# Tuning an antibody against a FeoA family protein

The starting design is an antibody Fv that sits against a helix and neighbouring strands of its target, a FeoA family protein from Alphaproteobacteria.

Target: MTARICLGDTPCGFCGTIAAITVDGAHNGIPPAEIERRLLELGFVEGARVEVLHEGPVGKDPIAVRVDNATIALRRREAMSILVV

Starting design: VH: QVQLVQSGAEVKKPGASVKVSCKASGYYFDYDAISWVRQAPGQGIEWMGWINIEDGDTNYAQKVQGRVTMTTDRSTSTAYMDLRSLRSDDTAVYYCARSTIAEVAIGKRILITDVWGQGTTVTVSS VL: DVVMTQSPLSLPVTLGQPASISCRSSQSLDKGGGNLVLNWFQQRPGQSPRRLIYKISKRSSGVPDRFSGSGSGTDFTLKISRVEAEDVGFYYCMQTLQSPHTFGGGTKVEIK

Predicted structure:
């Protein structure tokens, strides 16, 4: 049984599977439903494989994430909505 | 429901300017980009540029660089495209489109366009 | 500029039969954003374009499953498994790998 963690808390080189998209309240004033729509459109869906490929030089941010055959740069605060195992 | 509603048709003389509006509803306007394209009668689709709503950054197609200004009014969720020094070959239907911004490297942004406005016909004739 | 070349330009199809539209880019689209940069749009007569396919192969909400997209590198395909009367119109591929964003020249699908 693998504990769920936020993708935003994972180290470079992490490989895992998306367990849920959990948007709790408005983030930076953006409605939760809109945040979810954008993540889904980029390929962040339950069951998808994700890999953290690189992290930026300042504050380990942003992270480059491989998902659904695309590479996405996410700020770690954005990736906190993505739960992984 | 997401909608982009554009201003009405315009008839202009060569040398004039036109400003097309694009009012967004049904989503959080400030987080996305708005792309602008046009389609001359019987022709394909030509990209004109886009504006990042959050920071106001713009990217214009070279063919219209110097004649176009794209702006927004976040208080009314409206994007604008102002095209100056109109010529007869600017006759077209102008579309706005919502574009989701994806960052794929530091400083590199890719747009995913999904919802289009109904179009605004601009006719430039003597 | 990335040139997008569509073929055929005109595609008369018998109702119920498959259709296939090719889109080729002058540069590989595999770099940068991966599959994010290639999209397909449908423009029915008298209407604004609507997105059919994004990320090369993902159907937009409300798009029937008879539409599918595939491809990689420089070579991309939109397929309609069984053409219906409502599928008449123009189809465009679009790349957003780099500015200017460019469209293919369009493919007119019509019932023969």

Numbering runs sequentially along each chain, without an antibody scheme. All structures and outcomes here are computed, not measured.

The target helix presents a charged face. Its Glu34, Arg37 and Arg38 form salt bridges with heavy-chain Arg98, Asp114 and Asp32, respectively, and its Glu41 pairs with light-chain Arg51. Heavy-chain Tyr28 and Tyr31 rest against target Ile30, while CDR-H3 and the light chain cover the target stretch from Asp68 to Ala73. Each variant is made from, and compared with, the best design so far, called the incumbent.

## Heavy-chain Y27R

Up, down, or flat: predicted binding after Y27R?

Result: Down. Heavy-chain Tyr27 only grazes target Glu34, yet with arginine the complex cannot be placed reliably. So faint a contact does not explain the loss. The starting design stays.

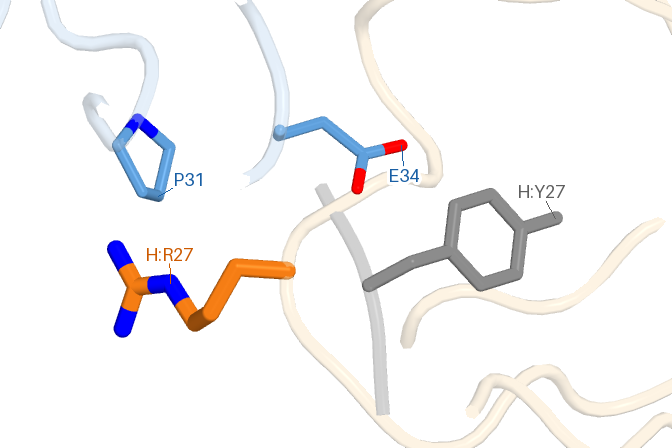
Heavy-chain Y27R is overlaid on the incumbent's pose near target Pro31 and Glu34, with the old side chain gray, the new one orange and target residues blue. Dashes in these pictures mark polar contacts in a single prediction; the text counts only contacts that most of the models share.

## Light-chain G32R

What's the verdict on G32R?

Result: Unfavourable, with weaker predicted binding. Light-chain Gly32 brushes target Thr71, and the variant has no dependable binding geometry. A positive charge may suit this part of CDR-L1 poorly. Glycine stays.

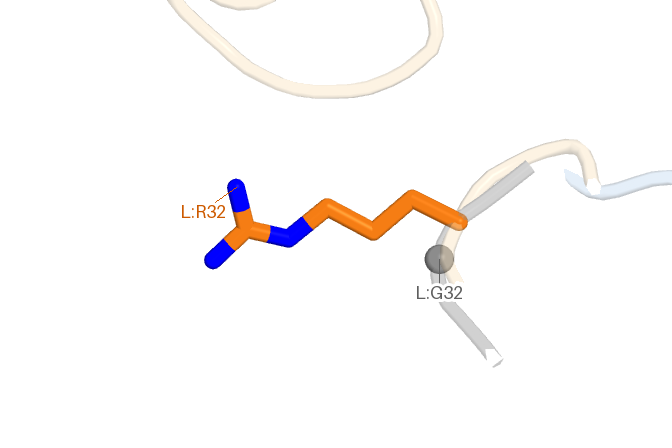
Light-chain G32R is shown with no target residue close enough to draw.

## Heavy-chain R98G

Verdict on R98G?

Result: Predicted to be detrimental. Heavy-chain Arg98 pairs with target Glu34, though it also lies near the like-charged target Arg37. With glycine, the pose becomes uncertain. Removing the whole side chain may loosen the base of CDR-H3, so the salt bridge need not be the cause. Arginine stays.

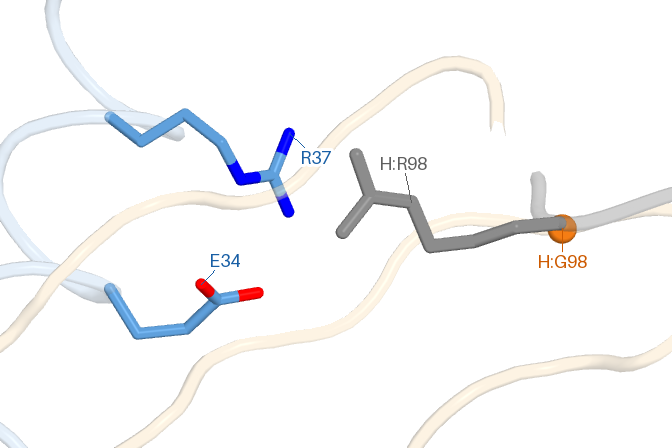
Heavy-chain R98G is overlaid on the incumbent's pose beside target Glu34 and Arg37.

## Heavy-chain Y28F

How does Y28F change affinity for the target?

Result: It is predicted to lower it. Heavy-chain Tyr28 lies against target Ile30 and has a backbone hydrogen bond with target Arg38. Phenylalanine lacks only the hydroxyl, yet gives no trustworthy pose. The contacts do not show why, and tyrosine stays.

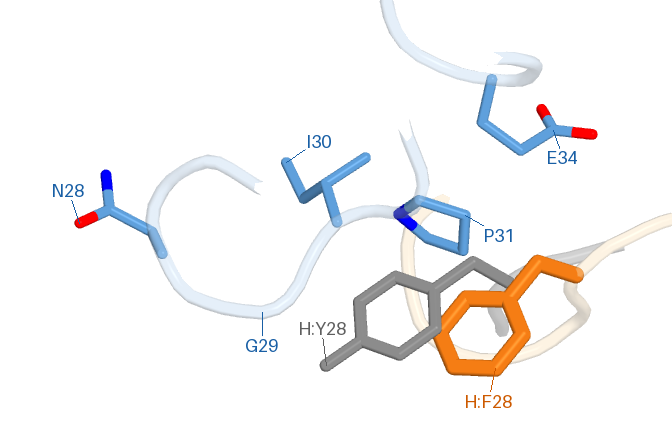
Heavy-chain Y28F is shown with target Asn28, Gly29, Ile30, Pro31 and Glu34.

## Heavy-chain T100H

Up, down, or flat: modelled binding after T100H?

Result: Flat. Heavy-chain Thr100, in CDR-H3, skims target Arg37 and Arg38. The larger histidine settles against that Arg38, and heavy-chain Tyr28 gains contact with target Gly29. The added contact brings no clear benefit, so the incumbent stands.

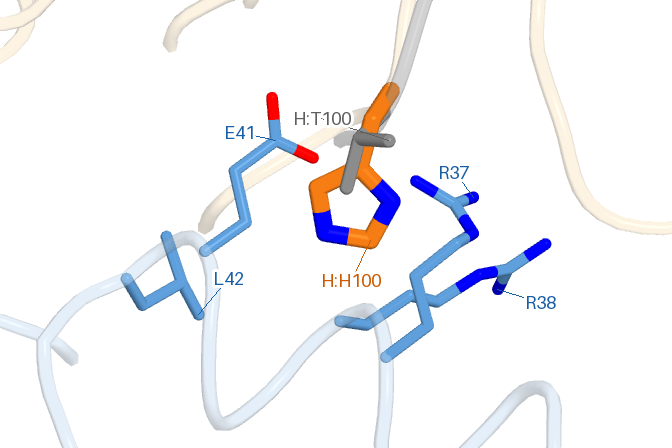
Heavy-chain T100H is shown with target Arg37, Arg38, Glu41 and Leu42.

## Heavy-chain I110T

What's the verdict on I110T?

Result: Favourable, as predicted binding improves. Neither residue at this CDR-H3 position keeps steady contact with the target. Elsewhere, heavy-chain Tyr31 meets target Glu34, heavy-chain Thr100 hydrogen-bonds to target Arg37, and heavy-chain Ile101 gains a backbone hydrogen bond with target Arg38. Heavy-chain Arg98 loses its salt bridge to target Glu34.

The smaller, polar threonine may act indirectly, by letting the loop settle differently. I110T is carried forward.

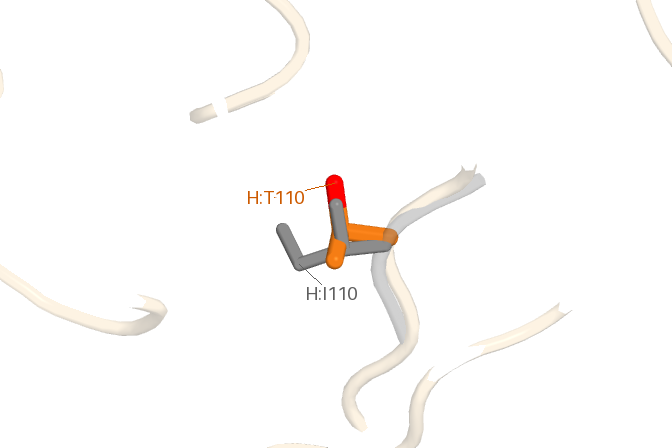
Heavy-chain I110T is shown with no target residue within drawing range.

## Heavy-chain I112L

Verdict on I112L?

Result: Predicted to be beneficial. Both side chains rest against target Glu41, and heavy-chain Tyr31 loses its contact with target Glu34. These contacts do not explain the gain, though leucine branches farther from the backbone and may fit more comfortably. I112L joins the incumbent.

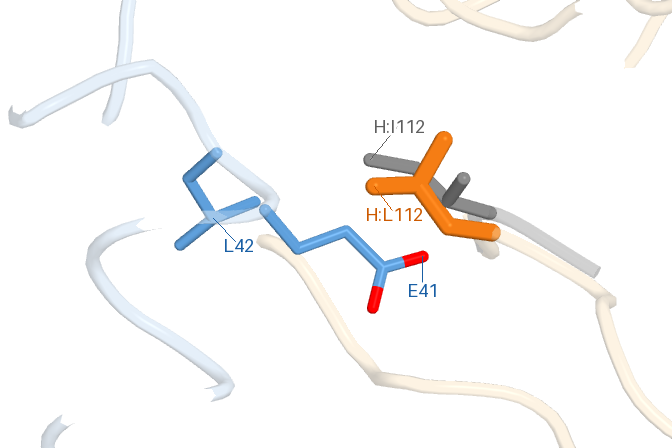
Heavy-chain I112L is shown with target Glu41 and Leu42.

## Heavy-chain D32Y

How does D32Y change affinity for the target?

Result: It is predicted to raise it greatly. In the incumbent, heavy-chain Asp32 forms salt bridges with target Arg37 and Arg38 but sits near the negative target Glu34. Tyrosine gives up those bridges to lie against Glu34 and Arg37, hydrogen-bonding to both. Nearby in CDR-H1, Tyr28 gains a backbone hydrogen bond with target Glu34, and Tyr31 gains contact with target Glu34 and Ile35.

A neutral, polar ring probably suits this patch of mixed charge because it covers surface without repelling either sign. D32Y is carried forward.

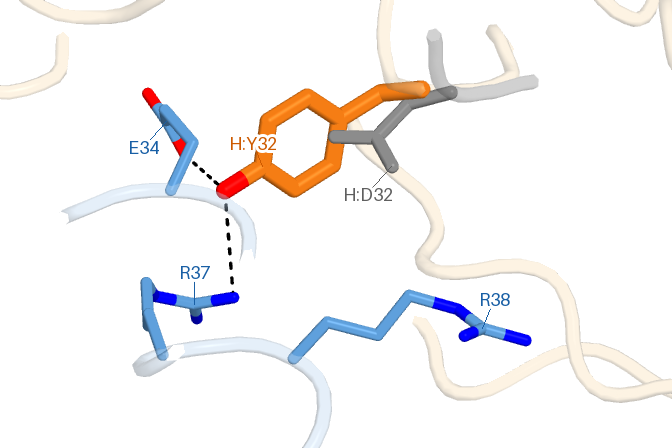
Heavy-chain D32Y is shown with target Glu34, Arg37 and Arg38.

## Heavy-chain Y31T

Up, down, or flat: computed binding after Y31T?

Result: Sharply down. Heavy-chain Tyr31 spans target Ile30, Glu34, Ile35 and Arg38, whereas threonine reaches only Ile30. Heavy-chain Tyr32 also stops resting against target Glu34. The short side chain seems unable to cover the helix or support its neighbour. Tyrosine stays.

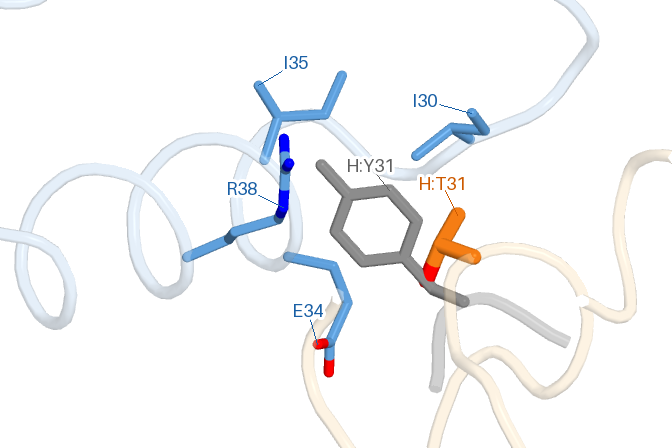
Heavy-chain Y31T is shown with target Ile30, Glu34, Ile35 and Arg38.

## Heavy-chain A105P

What's the verdict on A105P?

Result: Neutral, with predicted binding about the same. Heavy-chain Ala105 grazes target Ala73. Proline leans on target Thr71, but heavy-chain Ile106 loses target Pro62. These changes in CDR-H3 may cancel, and alanine stays.

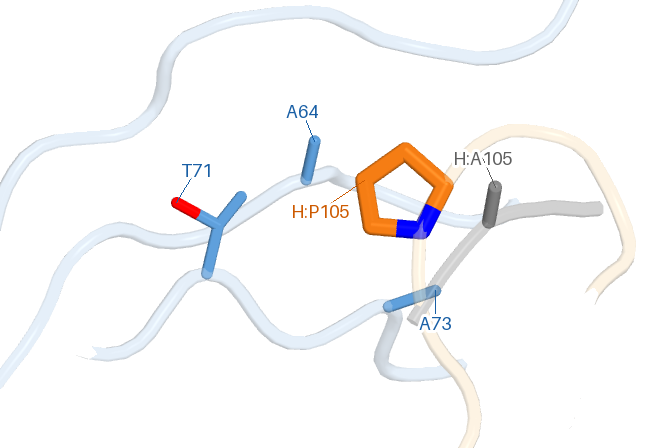
Heavy-chain A105P is shown with target Ala64, Thr71 and Ala73.

## Heavy-chain Y27M

Verdict on Y27M?

Result: Predicted to be neutral. Methionine, like tyrosine, only brushes target Glu34. The ring appears dispensable, suggesting that arginine's charge is the trouble in Y27R, although that variant comes from an earlier incumbent. Tyrosine stays.

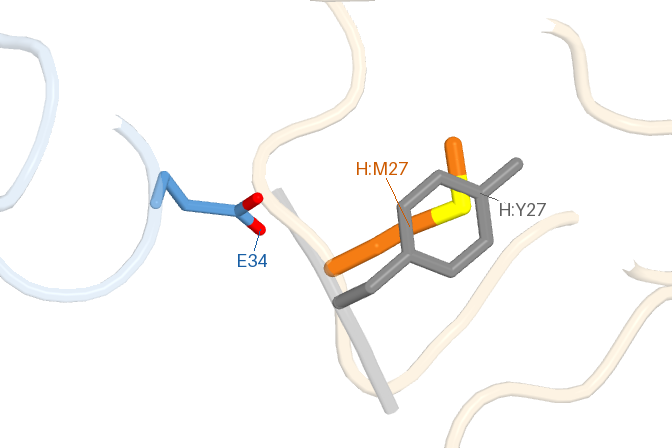
Heavy-chain Y27M is shown with target Glu34.

## Heavy-chain I106V

How does I106V change affinity for the target?

Result: It is expected to leave it about the same. Heavy-chain Ile106 touches target Pro62, while the shorter valine holds no lasting contact. That contact probably contributes little. The incumbent stands.

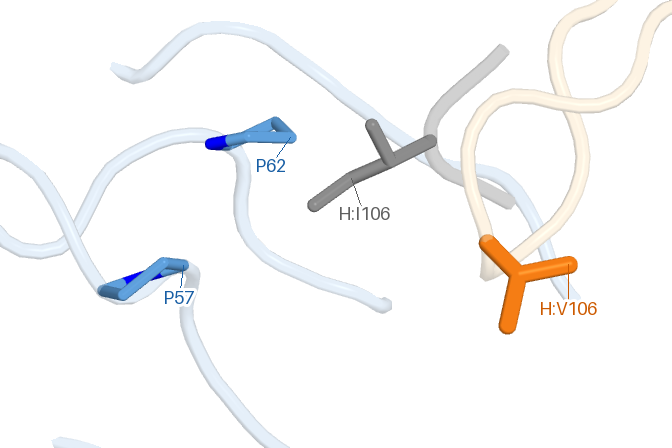
Heavy-chain I106V is shown with target Pro57 and Pro62.

## Light-chain G33A

Up, down, or flat: predicted binding after G33A?

Result: Flat. Light-chain Gly33 and target Thr71 share a hydrogen bond between their backbones, which alanine preserves. Light-chain Gly32 gains a backbone hydrogen bond with the same threonine, to no clear advantage. The added methyl seems tolerated but is not kept.

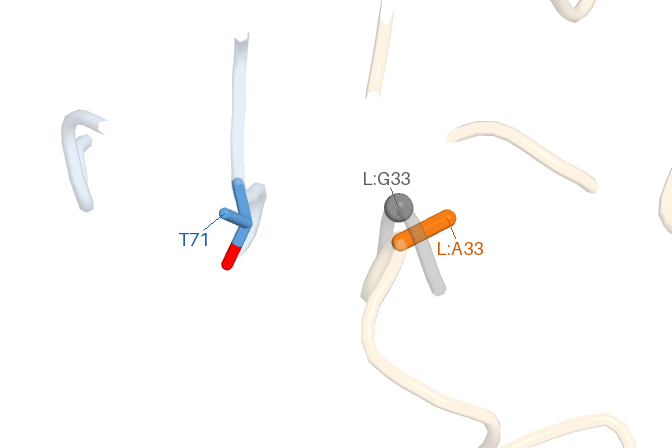
Light-chain G33A is shown with target Thr71.

## Heavy-chain L112Y

What's the verdict on L112Y?

Result: Strongly unfavourable, with much weaker predicted binding. Tyrosine keeps leucine's contact with target Glu41, adds a hydrogen bond to it and reaches target Leu42. Heavy-chain Tyr31 also gains a backbone hydrogen bond with target Arg38, but heavy-chain Thr100 loses its hydrogen bond to target Glu41.

The bulky ring may disturb the arrangement around that glutamate, costing more than its new contacts repay. Leucine stays.

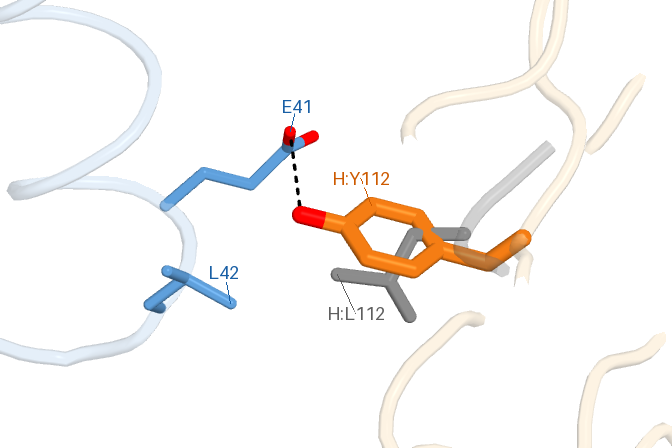
Heavy-chain L112Y is shown with target Glu41 and Leu42.

## Heavy-chain E103D

Verdict on E103D?

Result: Predicted to be neutral. Both acidic residues sit against target Ala73 and hydrogen-bond with it backbone to backbone, which probably makes side-chain length unimportant here. Glutamate stays.

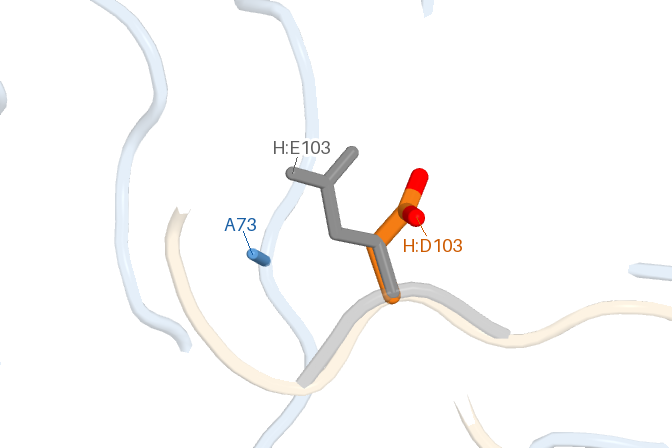
Heavy-chain E103D is shown with target Ala73.

## Light-chain G32Y

How does G32Y change affinity for the target?

Result: Modelled affinity hardly moves. Light-chain Gly32 skims target Thr71, and tyrosine finds no steady partner. Since a large ring is tolerated, size alone is unlikely to explain the earlier G32R result. The incumbent stands.

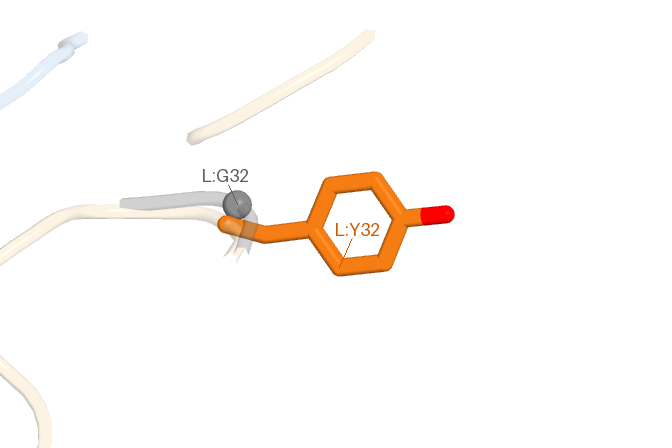
Light-chain G32Y is shown with no target residue near enough to draw.

## What this target wants

The best design carries heavy-chain D32Y, I110T and I112L. It is predicted to bind far better than the start, with a confidently modelled interface.

Final design: VH: QVQLVQSGAEVKKPGASVKVSCKASGYYFDYYAISWVRQAPGQGIEWMGWINIEDGDTNYAQKVQGRVTMTTDRSTSTAYMDLRSLRSDDTAVYYCARSTIAEVAIGKRTLLTDVWGQGTTVTVSS VL: DVVMTQSPLSLPVTLGQPASISCRSSQSLDKGGGNLVLNWFQQRPGQSPRRLIYKISKRSSGVPDRFSGSGSGTDFTLKISRVEAEDVGFYYCMQTLQSPHTFGGGTKVEIK

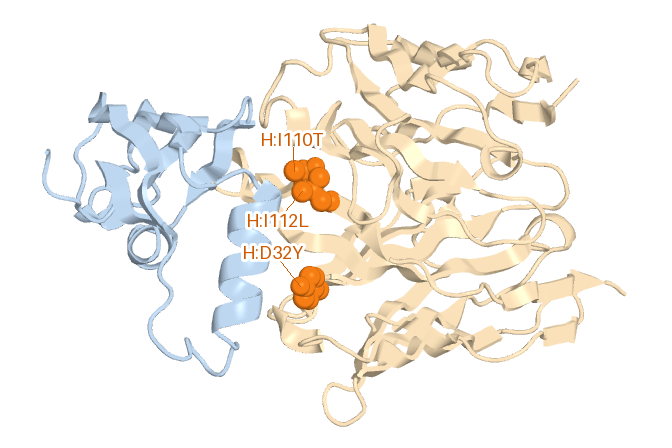
The whole final complex shows the target in pale blue and the binder in pale orange, with side chains that differ from the start as orange spheres.

The predictions favour tyrosines at heavy-chain positions 28, 31 and 32, covering target Ile30 and the helix from Glu34 to Arg38. At heavy-chain position 32, a neutral ring that can hydrogen-bond does much better than an acid. In CDR-H3, they favour a small, polar threonine at 110, which holds no steady target contact, and an aliphatic leucine at 112, beside target Glu41.

Around these, the modelled interface holds target Glu41 with heavy-chain Thr100 and light-chain Arg51, target Arg37 with heavy-chain Asp114, and target Asp68 with light-chain Lys55 and Lys58. Backbone hydrogen bonds secure target Asn69, Thr71 and Ala73. The replacements tried near that strand, at heavy-chain 103, 105 and 106 and light-chain 33, make little difference.

The predictions argue most strongly against shrinking heavy-chain Tyr31 to threonine or enlarging heavy-chain Leu112 to tyrosine. On the starting design, they also disfavour arginine at heavy-chain 27 or light-chain 32, phenylalanine at heavy-chain 28, and glycine at heavy-chain 98.